Tuning a nanobody against a Leptospiraceae lipoprotein

The starting design was a nanobody of 116 residues with no well-defined placement on its target, a TIGR04454 family lipoprotein from a Leptospiraceae bacterium. Every structure and every effect on binding described here was predicted by computation, and none was measured.

Target sequence, possibly one domain of the protein: MKHLSLSILLLLAITVFNCKDQSVSSAECTPVVQSMLGNFGDMNPNATDEEKEKAKVMLTPVLQKECESGKYKLECLKSAKSIAELQNCKN

Starting nanobody: QVQLQESGGGLVQAGGSLRLSCAASGNTSSILVVGWYRQAPGKEREFVAGINSLETLYADSVKGRFTISRDNAKNTVYLQMNSLKPEDTAVYYCAAYTRTSAPAYWGQGTQVTVSS

Co-folded model of the target and the binder:
Amino acid sequence: MKHLSLSILLLLAITVFNCKDQSVSSAECTPVVQSMLGNFGDMNPNATDEEKEKAKVMLTPVLQKECESGKYKLECLKSAKSIAELQNCKN
Amino acid sequence: QVQLQESGGGLVQAGGSLRLSCAASGNTSSILVVGWYRQAPGKEREFVAGINSLETLYADSVKGRFTISRDNAKNTVYLQMNSLKPEDTAVYYCAAYTRTSAPAYWGQGTQVTVSS
């Protein structure tokens, strides 16, 4: 009776694949990171436009990596207003 | 709370080289990005180079001449400046962007003067 064995292998493969879906794709994270960076500007009213832009450029790849890690709820990240709030968005 | 101290500035002939250092102390584990900025007399402060855990970024005017690097054991970021031009004359500042503070922390600045 080898049919049960094939079904178990298929379910195990699906389970293992789903466990490896902890990471988030770059394409999913790009708009999330842009939302966070927009929100961060709103939280720093005393920063000059130039300082906000340079911070955005330098922070973008770091925030992208954090989003792609899969450690966070993406909808929560979209609303974060500072980097410190990211820990409130952990899964 | 992070404190930054720049060093390595001075007077150099055009075509010469200098290496600037930005030594960080305090809560250095909170630092995400270090950037170098410069301000020439009568001009606004401008971006020069930045470094994070993944990559480096340069202003177009310094690409190929300046190199930013980091020594995590010393909590120090470097700016190697080669092929210096009189236009590079400025006070150079480092800035740190941290997990715990909205505004960046800034060093005191170091003067670089390039004579023709």

Residues are numbered sequentially along each chain, not by an antibody scheme. Each trial made swaps in the incumbent, the best design up to that point, and was compared with it.

Trial 1 made G35R/Y97I, replacing a CDR1 glycine and a CDR3 tyrosine, neither with known target contacts. The variant scored below the starting design and still had no settled position. Arginine demands far more room than glycine, but there was no reliable interface to show whether that mattered.

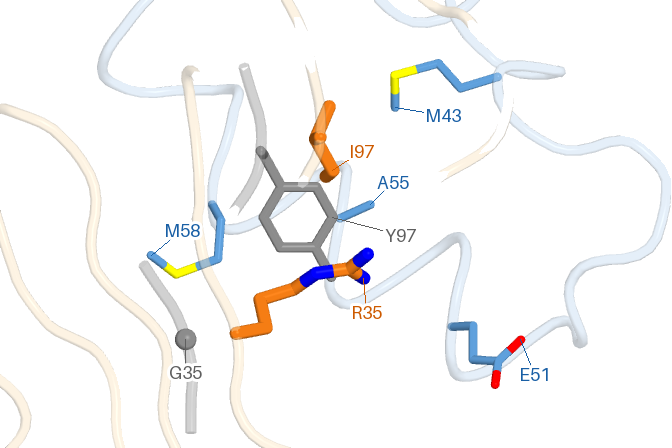
Y97I and G35R near target M43, E51, A55 and M58, with old side chains gray, new ones orange and target residues blue. These views use one predicted model apiece and draw its polar contacts as dashes; the text goes by what most predictions agree on, which may be fewer bonds.

Trial 2, G35K/P103R, put positive charges at the same glycine and at a CDR3 proline, which also had no assigned partner. It scored below the incumbent, and the added charges left the placement unresolved.

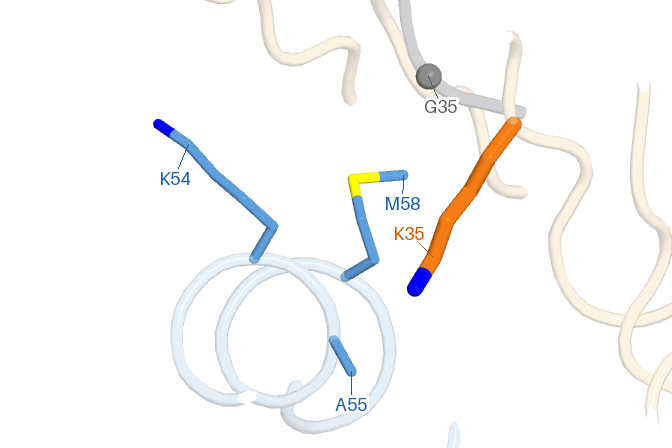
G35K beside target K54, A55 and M58.

Trial 3 combined V33W/Y97F, enlarging a CDR1 valine of unknown role and removing the tyrosine's hydroxyl. The pair scored below the incumbent. No dependable complex emerged to explain why.

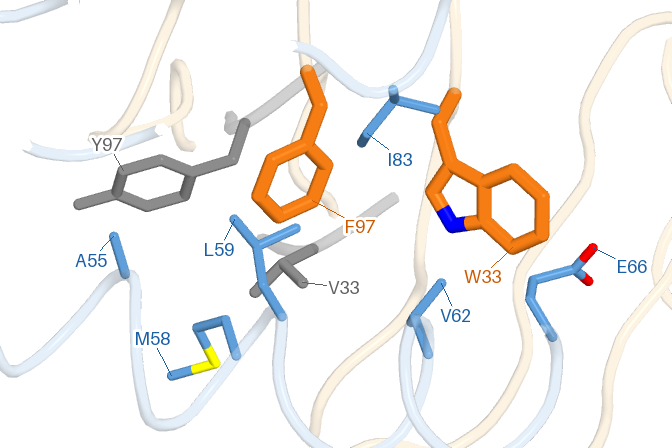
Y97F and V33W with target A55, M58, L59, V62, E66 and I83.

Trial 4 turned to CDR2 with N52S/L54V, shortening two side chains that had no established contacts. This variant scored below the incumbent, and its position remained uncertain.

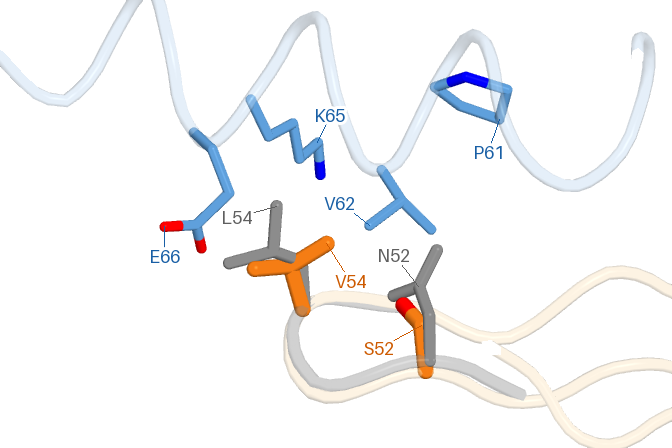
L54V and N52S near target P61, V62, K65 and E66, with the old binder laid onto the new pose.

In trial 5, L54I/L57S changed the shape of one CDR2 leucine and made another small and polar. Neither had a known partner. The result scored below the incumbent, with no trustworthy contacts to interpret.

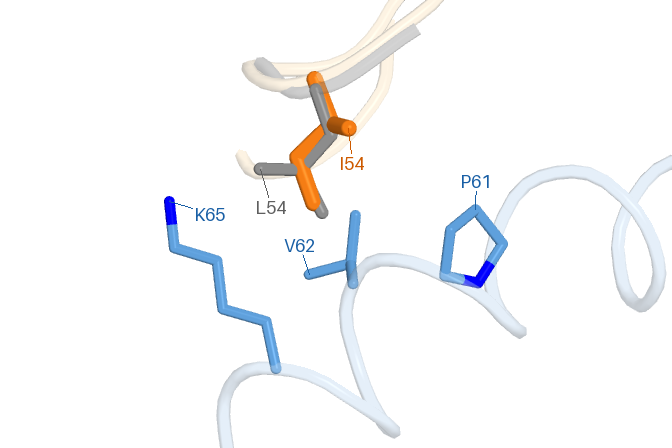
L54I beside target P61, V62 and K65.

Trial 6 paired L54T/Y97F, adding a hydroxyl in CDR2 and removing one in CDR3, again at positions with undefined contacts. It scored below the incumbent and found no firm seat on the target, so the starting design stayed.

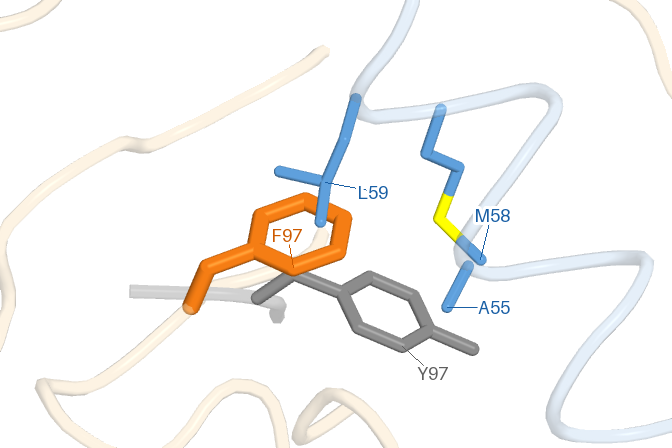
Y97F beside target A55, M58 and L59.

Trial 7 made S53E/P103L, replacing a CDR2 serine and the CDR3 proline, both without assigned partners. The variant scored far above the starting design and became the incumbent, carrying both swaps forward. The nanobody now had a definite position on a largely helical surface. Its E53 formed a salt bridge with target K65, and its L103 rested against target M43 and N44. A charge pair and a nonpolar contact on separate loops may have fixed the orientation, and losing the proline may have freed the CDR3 backbone. The credit could not be divided between the swaps.

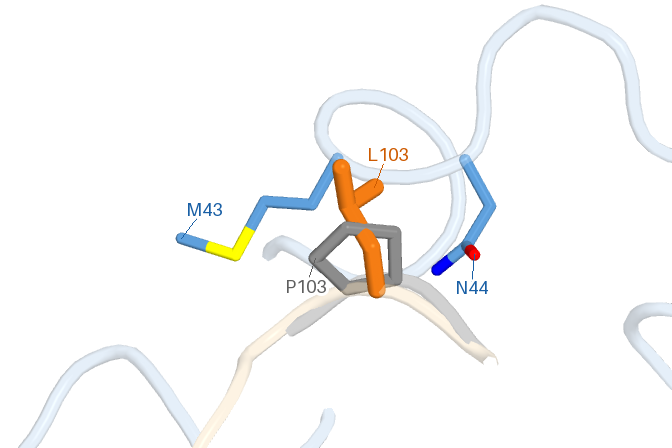
P103L beside target M43 and N44, with the old binder laid onto the new pose.

Trial 8 tested L57S/T100V. In the incumbent, L57 of CDR2 lay against target V57 and M58, and T100 of CDR3 met target Q87. The variant scored far below it, and the placement became uncertain again. Serine probably covered the nonpolar patch poorly, while valine offered no hydroxyl to a polar neighbor. Either change could have been responsible.

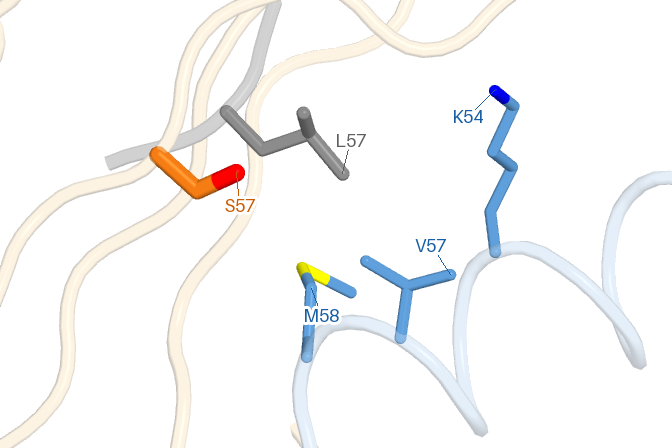
L57S beside target K54, V57 and M58.

Trial 9, E53N/L103F, altered the glutamate paired with target K65 and the leucine lying on target M43 and N44. It scored far below the incumbent and had no reliable binding geometry. Neutral asparagine cannot make a salt bridge, which was a plausible cause, although the larger ring at 103 may also have fitted badly.

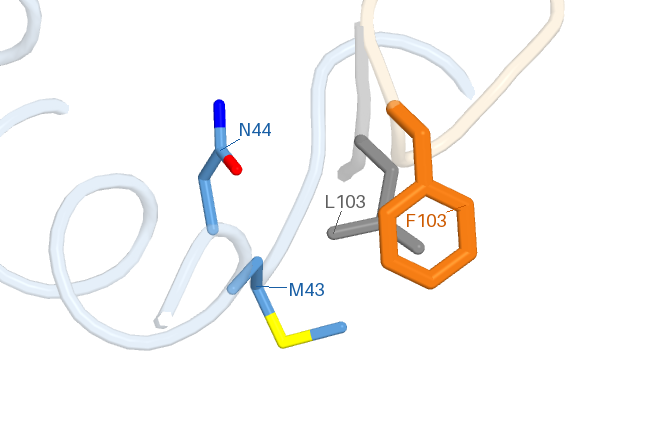
L103F beside target M43 and N44.

In trial 10, L54F/L103I replaced the CDR2 leucine touching target P61 and V62, along with the leucine on target M43 and N44. The pair scored below the incumbent. F54 kept its neighbors and also reached target K65, but I103 touched only M43, and the binder's Y97 lost contact with target L59. The wider reach of the ring apparently did not repay the packing lost elsewhere.

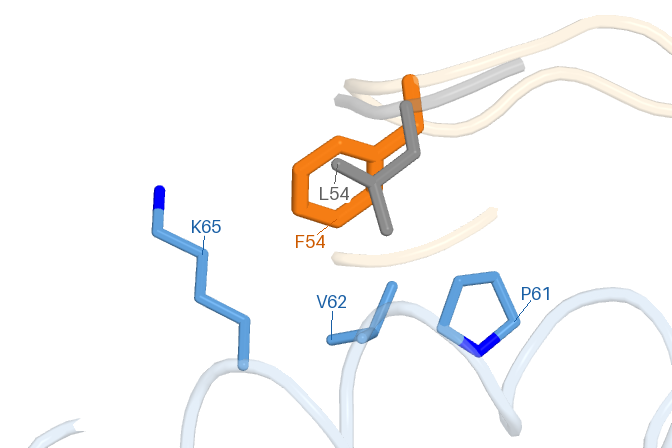
L54F beside target P61, V62 and K65.

Trial 11 introduced V33W/I51M. V33 had nestled against target M58 and L59, while I51 of CDR2 only grazed M58. This design scored far below the incumbent. The nanobody sat differently, with W33 against target V62 and M51 making no lasting contact. Tryptophan may have been too large for the valine's place, forcing the rearrangement.

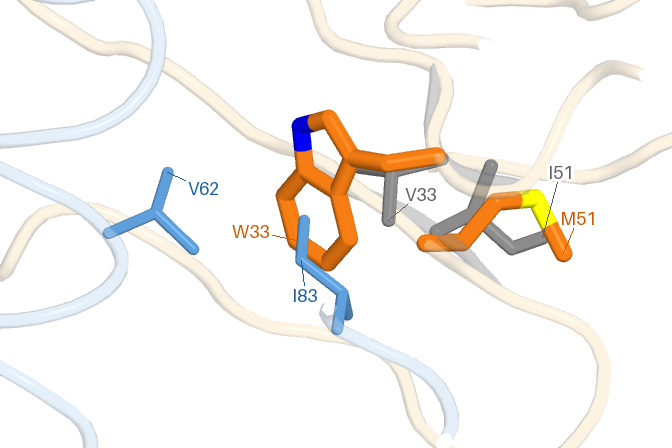
V33W and I51M with target V62 and I83, the old binder laid onto the new pose.

Trial 12 made V33L/R99Y, changing the same valine and a CDR3 arginine that formed a salt bridge with target E66 and leaned on target L86. The variant scored far below the incumbent. L33 retained target M58 but not L59, and Y99 merely brushed target A84. Arginine supplies both a charged tip and a long stalk for packing, and tyrosine replaced neither contact. That probably hurt, though the larger residue at 33 may have contributed.

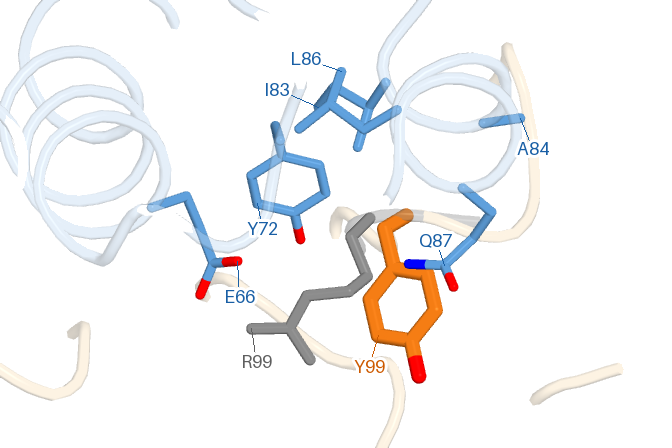
R99Y with target E66, Y72, I83, A84, L86 and Q87.

Trial 13 tried E55W/A102I. E55 of CDR2 had only skimmed target V57, M58 and P61. A102 of CDR3 touched target M43 and hydrogen-bonded through its backbone to target N44. The pair scored far below the incumbent, and the complex was no longer well defined. A branched side chain at 102 might have kept the backbone away from N44, or the tryptophan might have crowded the CDR2 contact.

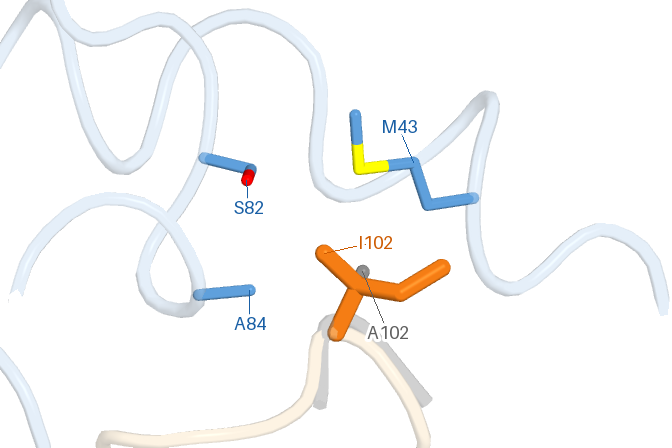
A102I near target M43, S82 and A84, with the variant laid onto the earlier design's pose.

In trial 14, T98N/L103T changed a CDR3 threonine in faint contact with target I83 and the leucine against target M43 and N44. It scored below the incumbent. The nanobody shifted, leaving N98 without a steady partner and T103 against target E51. The short threonine may have been unable to hold that part of the loop beside M43 and N44.

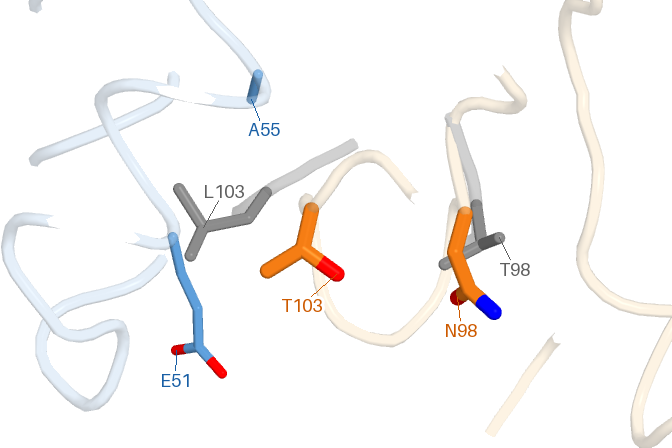
L103T and T98N with target E51 and A55, the old binder laid onto the new pose.

Trial 15 made E55K/L103H, reversing the charge of the residue that skimmed target V57, M58 and P61 and replacing the leucine on target M43 and N44. The variant scored above the incumbent and took its place, with both swaps retained. K55 settled against target M58. H103 touched M43 and N44 only lightly, but the neighboring binder residue A104 gained a backbone hydrogen bond to N44. Lysine's long carbon chain probably suited the methionine, and histidine may have let the loop adopt a better backbone position. Neither swap was tested alone.

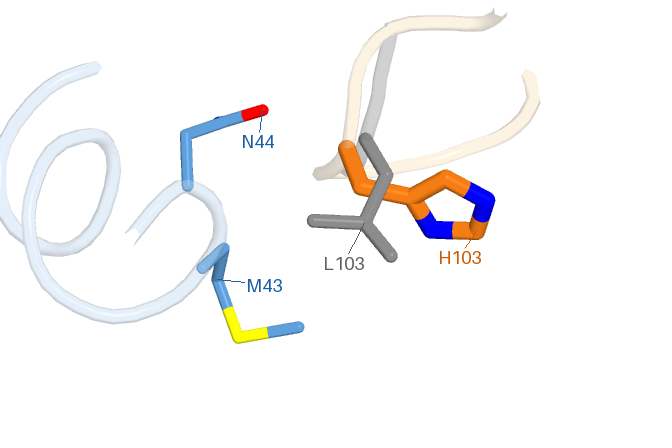
L103H beside target M43 and N44.

Trial 16 tested N52W/A102S. N52 had hydrogen-bonded to the backbone of target M58 and fitted against M58 and V62, while A102 touched target M43 and made its backbone bond to N44. The design scored far below the new incumbent. In an altered pose, W52 lay against target V62 and E66 and hydrogen-bonded to E66, while S102 simply touched N44. Both original hydrogen bonds were gone, suggesting that the new contacts were poor substitutes for the close fit of the smaller residues.

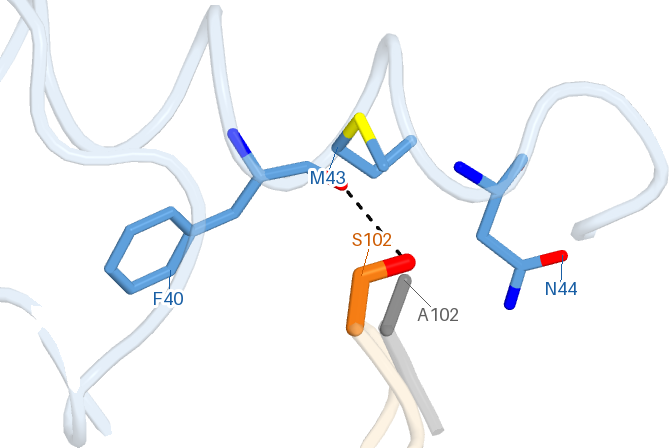
A102S near target F40, M43 and N44, with the old binder laid onto the new pose.

Trial 17, E53W/R99M, replaced the glutamate paired with target K65 and the arginine that met target E66 and L86. It scored far below the incumbent, and the nanobody could no longer be placed with confidence. Neither new side chain could form a salt bridge. Together with trials 9 and 12, this suggested that nonpolar bulk was no substitute for charge at these positions.

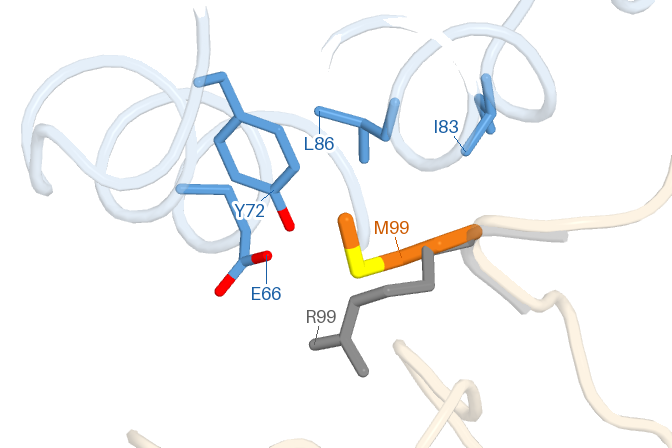
R99M near target E66, Y72, I83 and L86, with the variant laid onto the earlier design's pose.

Trial 18 made Y97F/T98R in CDR3. The tyrosine had lain against target F40, A55 and L59, and the threonine just reached target I83. The pair scored far below the incumbent, with no dependable pose. Phenylalanine preserved the ring, so a long, charged arginine beside the nonpolar I83 was a reasonable suspect. However, every variant containing Y97F had scored below its incumbent, and the hydroxyl may also have mattered.

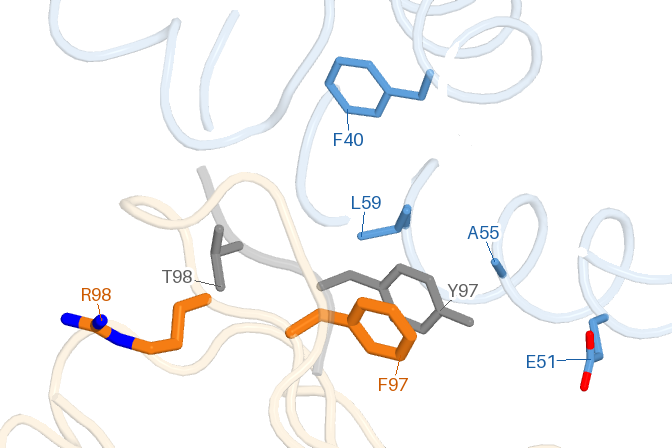
Y97F and T98R with target F40, E51, A55 and L59.

The best design overall came from trial 15. It differed from the start by S53E/E55K/P103H, scored far above it, and had a confidently predicted interface.

Final nanobody: QVQLQESGGGLVQAGGSLRLSCAASGNTSSILVVGWYRQAPGKEREFVAGINELKTLYADSVKGRFTISRDNAKNTVYLQMNSLKPEDTAVYYCAAYTRTSAHAYWGQGTQVTVSS

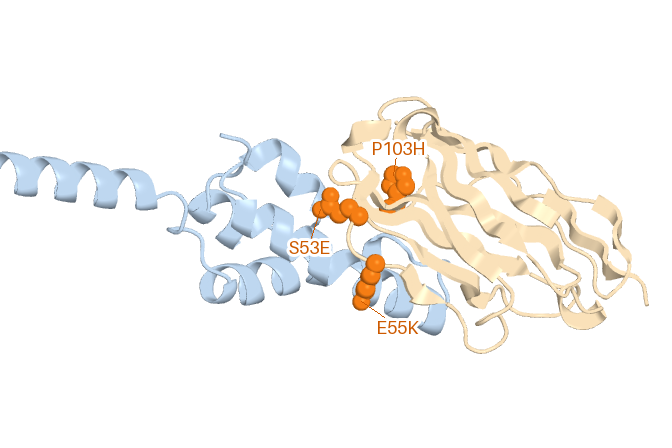
The final complex, with the target pale blue, the binder pale orange and the side chains that differ from the start as orange spheres.

The predictions favored a closely fitted nonpolar center. Binder L32, V33, L54 and L57, with K55 alongside, covered the helical patch of target V57, M58, L59, P61 and V62, while the aromatic Y97 lay on target F40, A55 and L59. The compact, polar N52 reached the backbone of target M58.

Around that center, the predictions favored matched charges: an acid at binder 53 for target K65, and an arginine at 99 for target E66 and L86. The unchanged framework added a salt bridge from R45 to target E51, while binder Y37, E44 and F47 met target T48, E50, E51 and K54. In CDR3, T100 lay against target Q87, and a small alanine at 102 with histidine at 103 accompanied backbone bonds from A102 and A104 to target N44.

Because every swap was made in a pair, the warnings for single positions remain inferences. The predictions argued against removing the charge at binder 53 or 99, enlarging 33, 52 or 102, shrinking 57, and altering 97 or 98. What they favored was snug nonpolar packing, complementary charges beside it, and a CDR3 backbone able to reach target N44.